The target is a nitroreductase family protein from Campylobacter (the sequence may be one of its domains).

Target sequence: MNFKEALNFRHACKVFDENKKINSADFDDILEAGRLAPSSMGMQPWEFEVVEDKELLQNLKKACWDQVQITTASKVVVIYAKIDDLRASSDYAKSIICSRKDKSEDEQKAYLQKYANMLKDNEGTSDKELFGWARAQCYLAAQNMMMQAAFLGIDSCPMEGFVRGQLEGVLGIDTKQKRVALVLTFGYRKNTISQKYRRDIKDIVSYR

Starting nanobody, numbered sequentially along the chain: EVQLVESGGGLVQAGGSLRLSCVASGIIISDHTLAWYRQPPGNERDWVATIRGSSTYYADSVKGRFTVSRDNAKNTLYLQMNSLEPEDTATYYCWDRKEKIWGQGTLVTVSS

The two are predicted to dock like this:
Amino acid sequence: MNFKEALNFRHACKVFDENKKINSADFDDILEAGRLAPSSMGMQPWEFEVVEDKELLQNLKKACWDQVQITTASKVVVIYAKIDDLRASSDYAKSIICSRKDKSEDEQKAYLQKYANMLKDNEGTSDKELFGWARAQCYLAAQNMMMQAAFLGIDSCPMEGFVRGQLEGVLGIDTKQKRVALVLTFGYRKNTISQKYRRDIKDIVSYR
Amino acid sequence: EVQLVESGGGLVQAGGSLRLSCVASGIIISDHTLAWYRQPPGNERDWVATIRGSSTYYADSVKGRFTVSRDNAKNTLYLQMNSLEPEDTATYYCWDRKEKIWGQGTLVTVSS
């Protein structure tokens, strides 16, 4: 399968075949694709939680307007956007920047200051602003995962249709630390694929 | 070695109140996210409430009537249930997110 074929294979799968499970090697490849995704300033502002507990999945489904992708999927991945860890003063931000072992301490301090200035001047430092910025990065990881799945012949569905307070309450997360960016489901389609509809390329691309 | 033991269930009339307890052993509950779930007869377990640090979260069906709290000195999670309705009849379970364990449950029956 080439990349163009994978682009056409990937679609929002609404019902999975519950009798077909993704093998562990294929799922490890999907998670690795998310890990390798690019992010602004390399901050990697995400966490991935694979939810397997049946009681949790039933209650996540309720928070997702009873969408059956949650309970028919082989794998359910909650992608979190970090918040407090993205503050320039955080141990996480320092750790990410110091992981650049090819840089001197002075270069690492300069990069941390550049990051702090980017937040202050451009993105903002409120919880809402950090969440919005981090969430945008999480969609890069999500798209990498879905494309890797497509290359493996695995279907997926990206889900934003949830009641946030209820979903995050069921998940039991600290919303000062992180919030749900989206929910990804993976599996094998039960039904034939529907036709893709996209605007003409001439309607969305301009040159200057 | 990690255990959650619920108690305080029983029979109560509609409009009444009841307080459930969940005593934890093998963990320090102040460091954990804890939740109450309930299972009505013949149904699935439904999320009721979650406590994490000082933050609390409630299912819409119980907001304003139920309060989750904990006493760190007693290593105990509580669920205060007020204005009880027959629809609140269920076995109530304590759950720990980190350890992924359930208590054995305590039955609450609300009579009309």

The structures and binding effects described here are plausible, but all are computed predictions, not measurements.

## Candidate 1: S54F

The first swap replaces a small polar serine with a large aromatic phenylalanine at position 54, in the binder's CDR2 loop. The candidate is predicted to bind worse than the starting design, which stays the incumbent. S54 has no lasting contact with the target, and the model finds no settled position for F54 either. A plausible reading is that a bulky, greasy side chain brings little benefit when it has no defined surface to rest against.

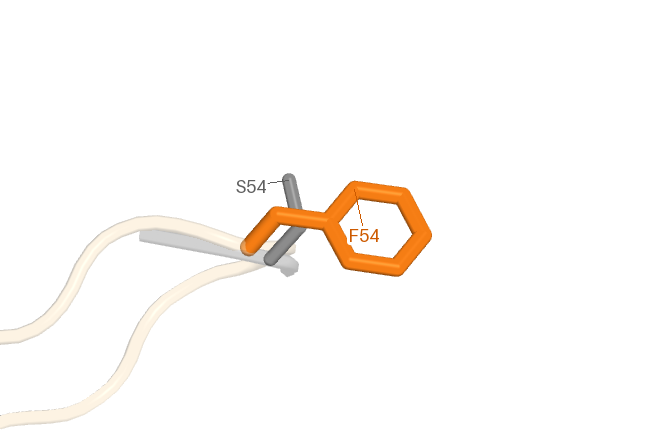
Close-up of S54F, with the old side chain in gray and the new one in orange; no target residue is close enough to be drawn in blue. The close-ups each come from a single predicted structure, whose polar contacts are dashed; the text goes by what most predictions agree on, which may be fewer bonds.

## Candidate 2: R52G

Also in CDR2, this swap removes a long, positively charged side chain. It is predicted to be advantageous, and R52G is carried forward. That may surprise, because R52 forms a salt bridge with the target's D174 and G52 has no steady contact at all. The gains lie elsewhere: the binder's R45 now forms a salt bridge with the target's E55, Y57 reaches the target's E168, and the backbone of Y58 hydrogen-bonds to the target's Q166. W102 loses its contact with the target's E55. Perhaps the smaller residue lets the rest of the interface settle better, which would outweigh one lost charge pair.

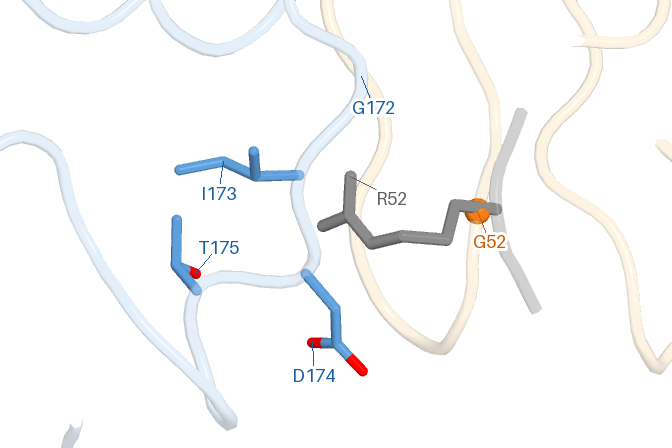
Close-up of R52G, with target residues G172, I173, D174 and T175.

## Candidate 3: T50N + S54A

Both swaps fall in CDR2. Together they are predicted to be severely damaging, so the incumbent stands. In the incumbent, the T50 side chain hydrogen-bonds to the backbone of the target's G169, while S54 only grazes the target's D174 and K176. Neither N50 nor A54 is placed reliably by the model. The lost T50 bond is the more visible change, and asparagine, though also polar, is larger and does not visibly replace it. Still, the pair was tried together, so the blame cannot be assigned to either swap.

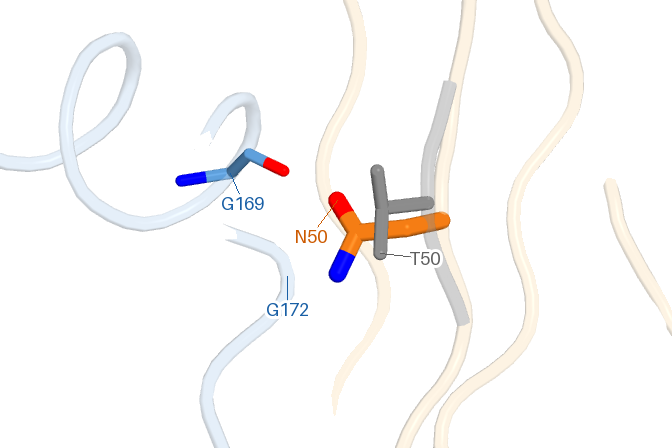
Close-up of T50N, with target residues G169 and G172.

## Candidate 4: A59F

Position 59 lies near the end of CDR2, where A59 touches the target's Q166 only lightly. Exchanging it for phenylalanine is predicted to be tolerated, with affinity about level, and the incumbent is kept. F59 makes the same light contact despite its much larger ring, and the backbone hydrogen bond from Y58 to the target's Q166 disappears. The extra greasy surface seems to find little to cover beside a polar glutamine.

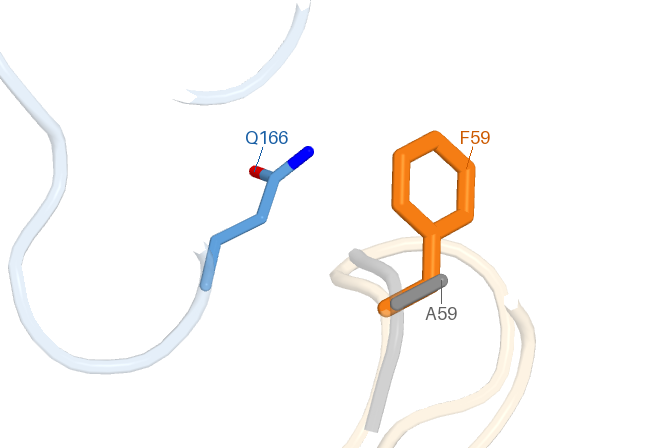
Close-up of A59F, with target residue Q166.

## Candidate 5: S55E + Y57I

Two more CDR2 positions change here, and predicted affinity is essentially unchanged; the incumbent stays. S55 lightly touches the target's I173, D174 and T175, whereas the binder's new E55 hydrogen-bonds to T175. Y57 packs against the target's G165, E168 and G169 and hydrogen-bonds to the backbone of I173. I57 keeps only the packing on G165 and G169, since isoleucine has no polar group to form that bond. Elsewhere, the backbone of the binder's R45 gains a hydrogen bond to the target's own E55. The gains and losses may roughly cancel, but the pair does not show what either swap does alone.

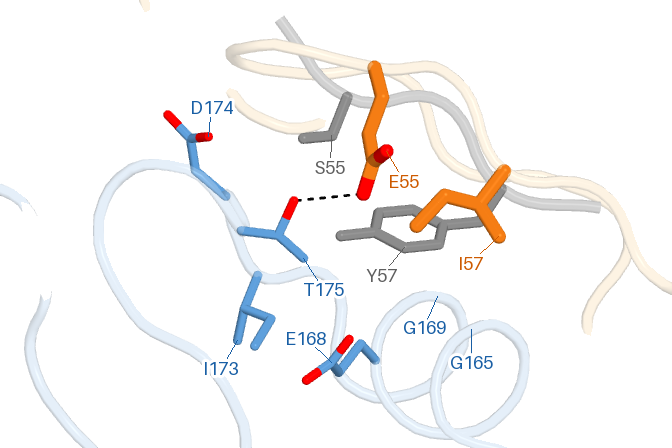
Close-up of S55E and Y57I, with target residues G165, E168, G169, I173, D174 and T175.

## Candidate 6: G53S

Here a CDR2 glycine gains a small hydroxyl-bearing side chain. The candidate is predicted to bind about as well as the incumbent, which is retained. G53 barely meets the target's D174, while S53 hydrogen-bonds to it. Serine is a sensible partner for an acidic residue, yet the added bond brings no predicted gain, and the contacts do not say why.

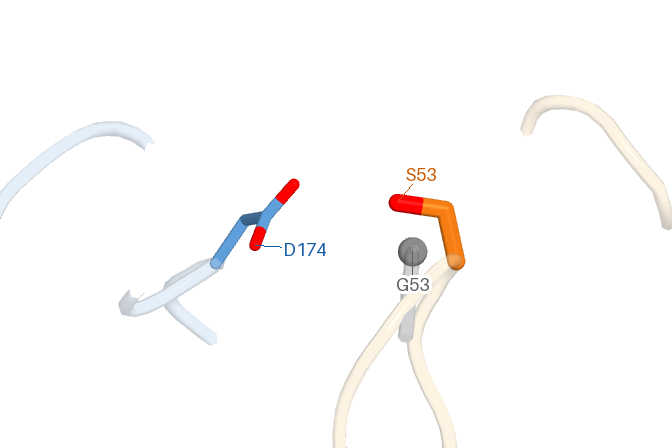
Close-up of G53S, with target residue D174.

## Candidate 7: A59N

Position 59 returns, this time with a polar amide in place of alanine. Predicted affinity rises, and N59 joins the incumbent. Its own contact hardly changes: like A59, it only brushes the target's Q166. The recorded gain is nearby, where the S55 side chain now hydrogen-bonds to the target's D174. A polar residue may simply be more at ease beside Q166, but the contacts explain this result only in part.

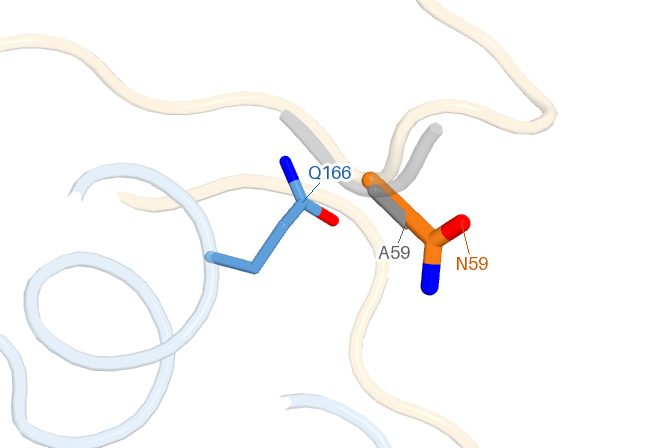
Close-up of A59N, with target residue Q166.

## Candidate 8: G52L

The glycine now at position 52 is exchanged for leucine. Predicted affinity falls sharply, and the incumbent remains. G52 lightly touches the target's D174; L52 has no position the model can settle on. Leucine is both bulkier and greasier than glycine, and a likely inference is that neither property suits a spot beside a charged aspartate.

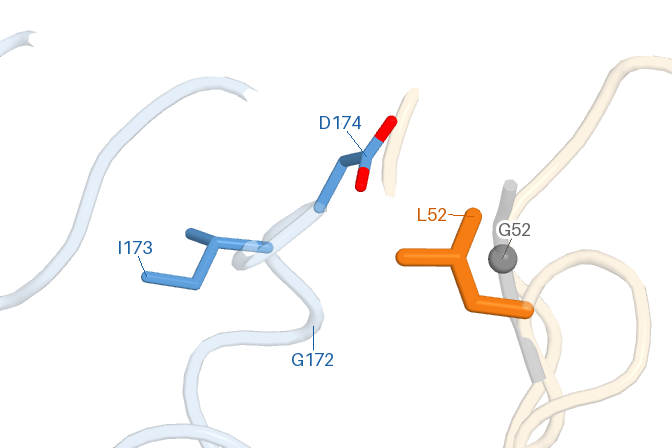
Close-up of G52L, with target residues G172, I173 and D174.

## Candidate 9: S54Y + N59M

With these two CDR2 swaps, the candidate is predicted to bind worse, and neither is kept. In the incumbent, S54 hydrogen-bonds to the target's D174; Y54 instead packs against the target's K176. M59 loses even the light touch N59 has on the target's Q166. Also gone are the S55 side chain's bond to D174 and the backbone bonds from Y58 and D60 to Q166, while R97 gains a bond to the backbone of the target's G172. The overall loss of polar contacts fits the result, though the two swaps cannot be separated.

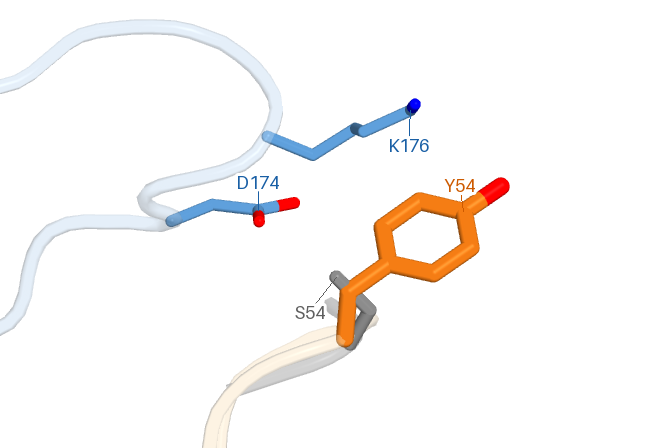
Close-up of S54Y, with target residues D174 and K176.

## Candidate 10: G52Y

Position 52 is tested with a large aromatic that also carries a hydroxyl. This swap is predicted to be highly damaging, and G52 stays. Y52 does pack against the target's D174, so it is not short of contact. However, S54 and S55 both lose their hydrogen bonds to D174, and S55 also loses one to the backbone of the target's T175. The size of the tyrosine probably disturbs the neighboring serines, costing more than its own packing returns.

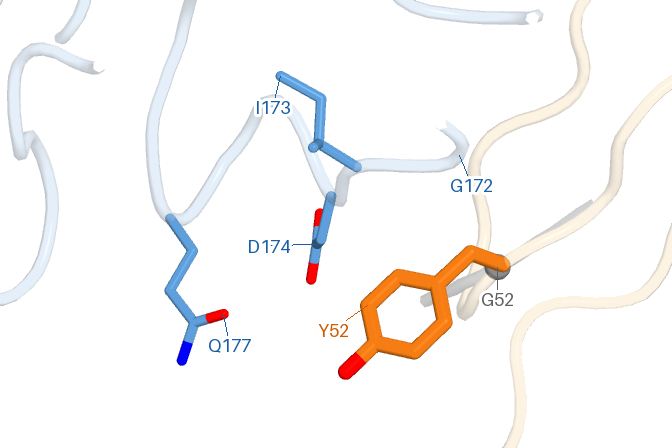
Close-up of G52Y, with target residues G172, I173, D174 and Q177.

## Candidate 11: T33V + R97K

The swaps move to CDR1 (position 33) and CDR3 (position 97). The pair is predicted to bind better than the incumbent and replaces it. T33 and V33 both pack on the target's G172, a contact that needs no polar group. R97 forms a salt bridge with the target's E49 and bonds to the backbone of L171. K97 gives up the salt bridge but bonds to the backbone of both L171 and G172. The S55 bond to the target's D174 is lost as well. Lysine keeps the positive charge, and its added backbone contact may help, but the credit belongs to the pair.

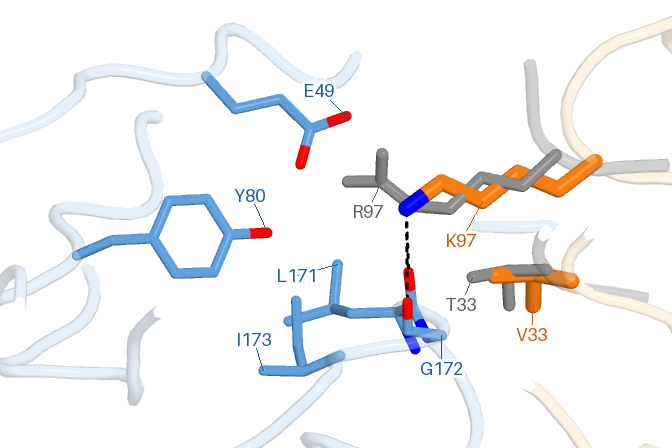
Close-up of T33V and R97K, with target residues E49, Y80, L171, G172 and I173.

## Candidate 12: G53S + S54F

Two swaps seen earlier on their own now appear together, on an incumbent that has changed since. Predicted affinity improves, and both are carried forward. G53 only grazes the target's D174, while S53 bonds to it through its backbone. S54 gives up a hydrogen bond to D174, but F54 makes one through its backbone and packs against the same residue. S55 adds both a backbone and a side-chain bond to D174. This cluster of contacts around one acidic residue plausibly accounts for the gain, and F54 now has a defined place to rest. Whether that comes from S53, the altered background or both is not resolved.

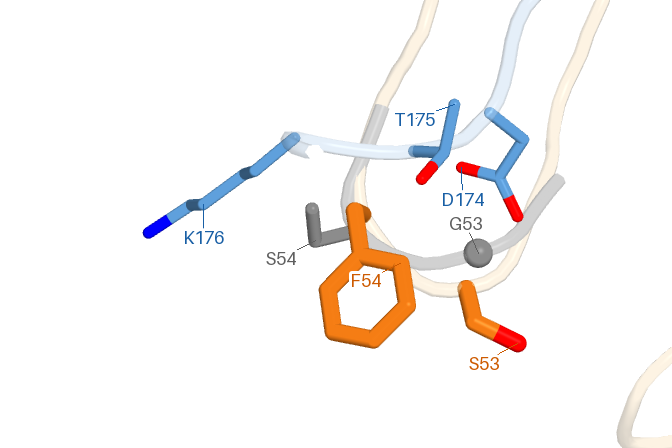
Close-up of G53S and S54F, with target residues D174, T175 and K176.

## Candidate 13: T50Y + S55G

This candidate is predicted to bind far worse, so the incumbent holds. T50 packs on the target's G169 and hydrogen-bonds to its backbone; S55 bonds to the backbone of the target's I173 and to D174. The model places neither Y50 nor G55 with confidence. Glycine has no side chain with which to replace serine's bonds, and tyrosine is much larger than threonine, so either swap could be harmful. The test does not tell them apart.

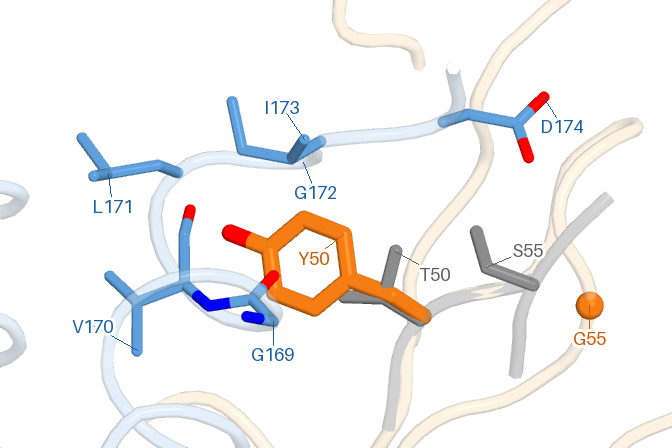
Close-up of T50Y and S55G, with the variant laid onto the earlier design's pose and target residues G169, V170, L171, G172, I173 and D174.

## Candidate 14: S53R

A long, positively charged side chain replaces S53. The swap is predicted to be neutral, and the incumbent is unchanged. R53 makes no lasting contact, even though the target's D174 carries the opposite charge. The backbone bonds to D174 from positions 53, 54 and 55 vanish, as does the S55 side-chain bond. Such losses would suggest weaker binding, so the contacts do not explain why the prediction holds level.

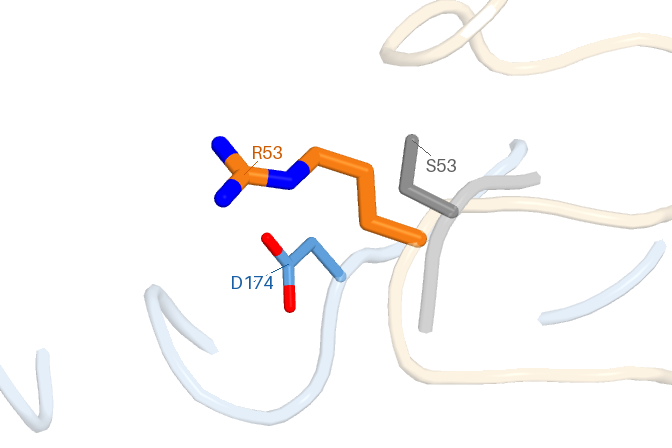
Close-up of S53R, with target residue D174.

## Candidate 15: F54S + N59A

Both swaps restore residues from the starting design. Predicted affinity falls, and the incumbent keeps F54 and N59. S54 hydrogen-bonds to the target's D174 and packs on K176, but F54's packing on D174 is gone. A59 loses the light contact with the target's Q166. Bonds to D174 from S53 and S55 also disappear, yet candidate 14 loses those same bonds without a predicted penalty. The missing aromatic or the missing amide may therefore matter more, though the pair cannot say which.

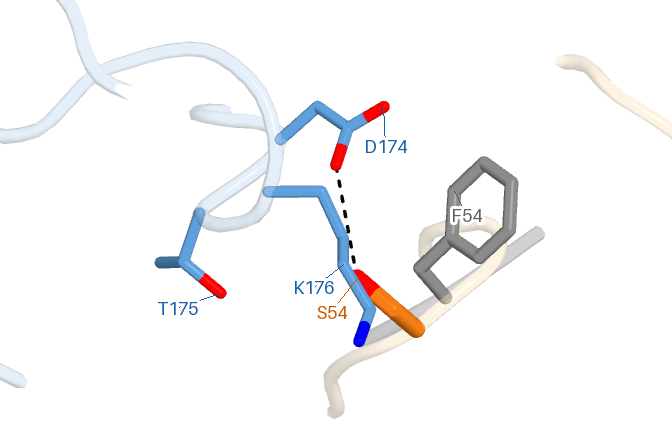
Close-up of F54S, with target residues D174, T175 and K176.

## The overall best

The best design is candidate 12, predicted to bind far better than the starting nanobody. It carries T33V, R52G, G53S, S54F, A59N and R97K.

Final sequence: EVQLVESGGGLVQAGGSLRLSCVASGIIISDHVLAWYRQPPGNERDWVATIGSFSTYYNDSVKGRFTVSRDNAKNTLYLQMNSLEPEDTATYYCWDKKEKIWGQGTLVTVSS

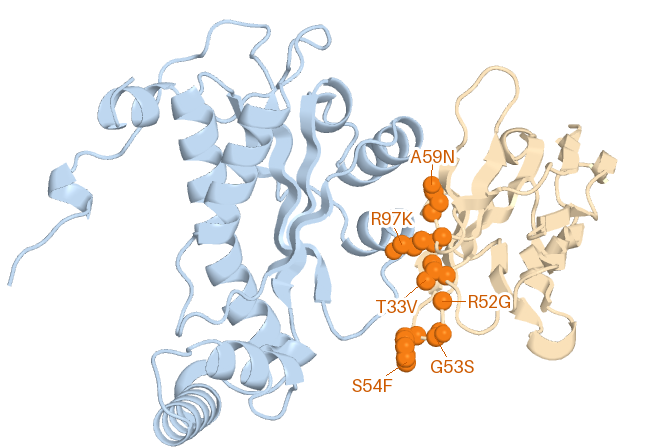
The whole final complex, with the target in pale blue, the binder in pale orange, and the side chains that differ from the start as orange spheres.

## What this target favors in a binder

The predictions favor a CDR2 loop that gathers around the target's D174. Position 52 should stay small: glycine improves on arginine, while leucine and tyrosine are both strongly unfavorable. Position 53 is permissive, with glycine, serine and arginine predicted to perform alike when changed alone. Position 54 depends on its surroundings: phenylalanine is unfavorable in the starting loop but part of the gain beside S53 in the later design.

Threonine at 50 and serine at 55 offer small polar side chains for the stretch from G169 to D174. Keeping T50 is the cautious choice, since both candidates that change it fall sharply, though each carries a second swap. S55 is less certain, because glutamate is tolerated there alongside Y57I. At 59, beside the target's Q166, asparagine is favored over alanine, and phenylalanine offers no advantage over alanine.

Valine at 33 and lysine at 97 are favored as a pair, against the target's G172 and L171. In the framework, R45 and D46 pair with the target's oppositely charged E55 and K62, and W47 packs across N59, Q166, G169 and V170. These three were never varied, so their importance is inferred from contacts alone. Above all, avoid bulk at position 52, and do not judge a swap by its own contacts only: R52G loses a salt bridge and is still predicted to improve binding.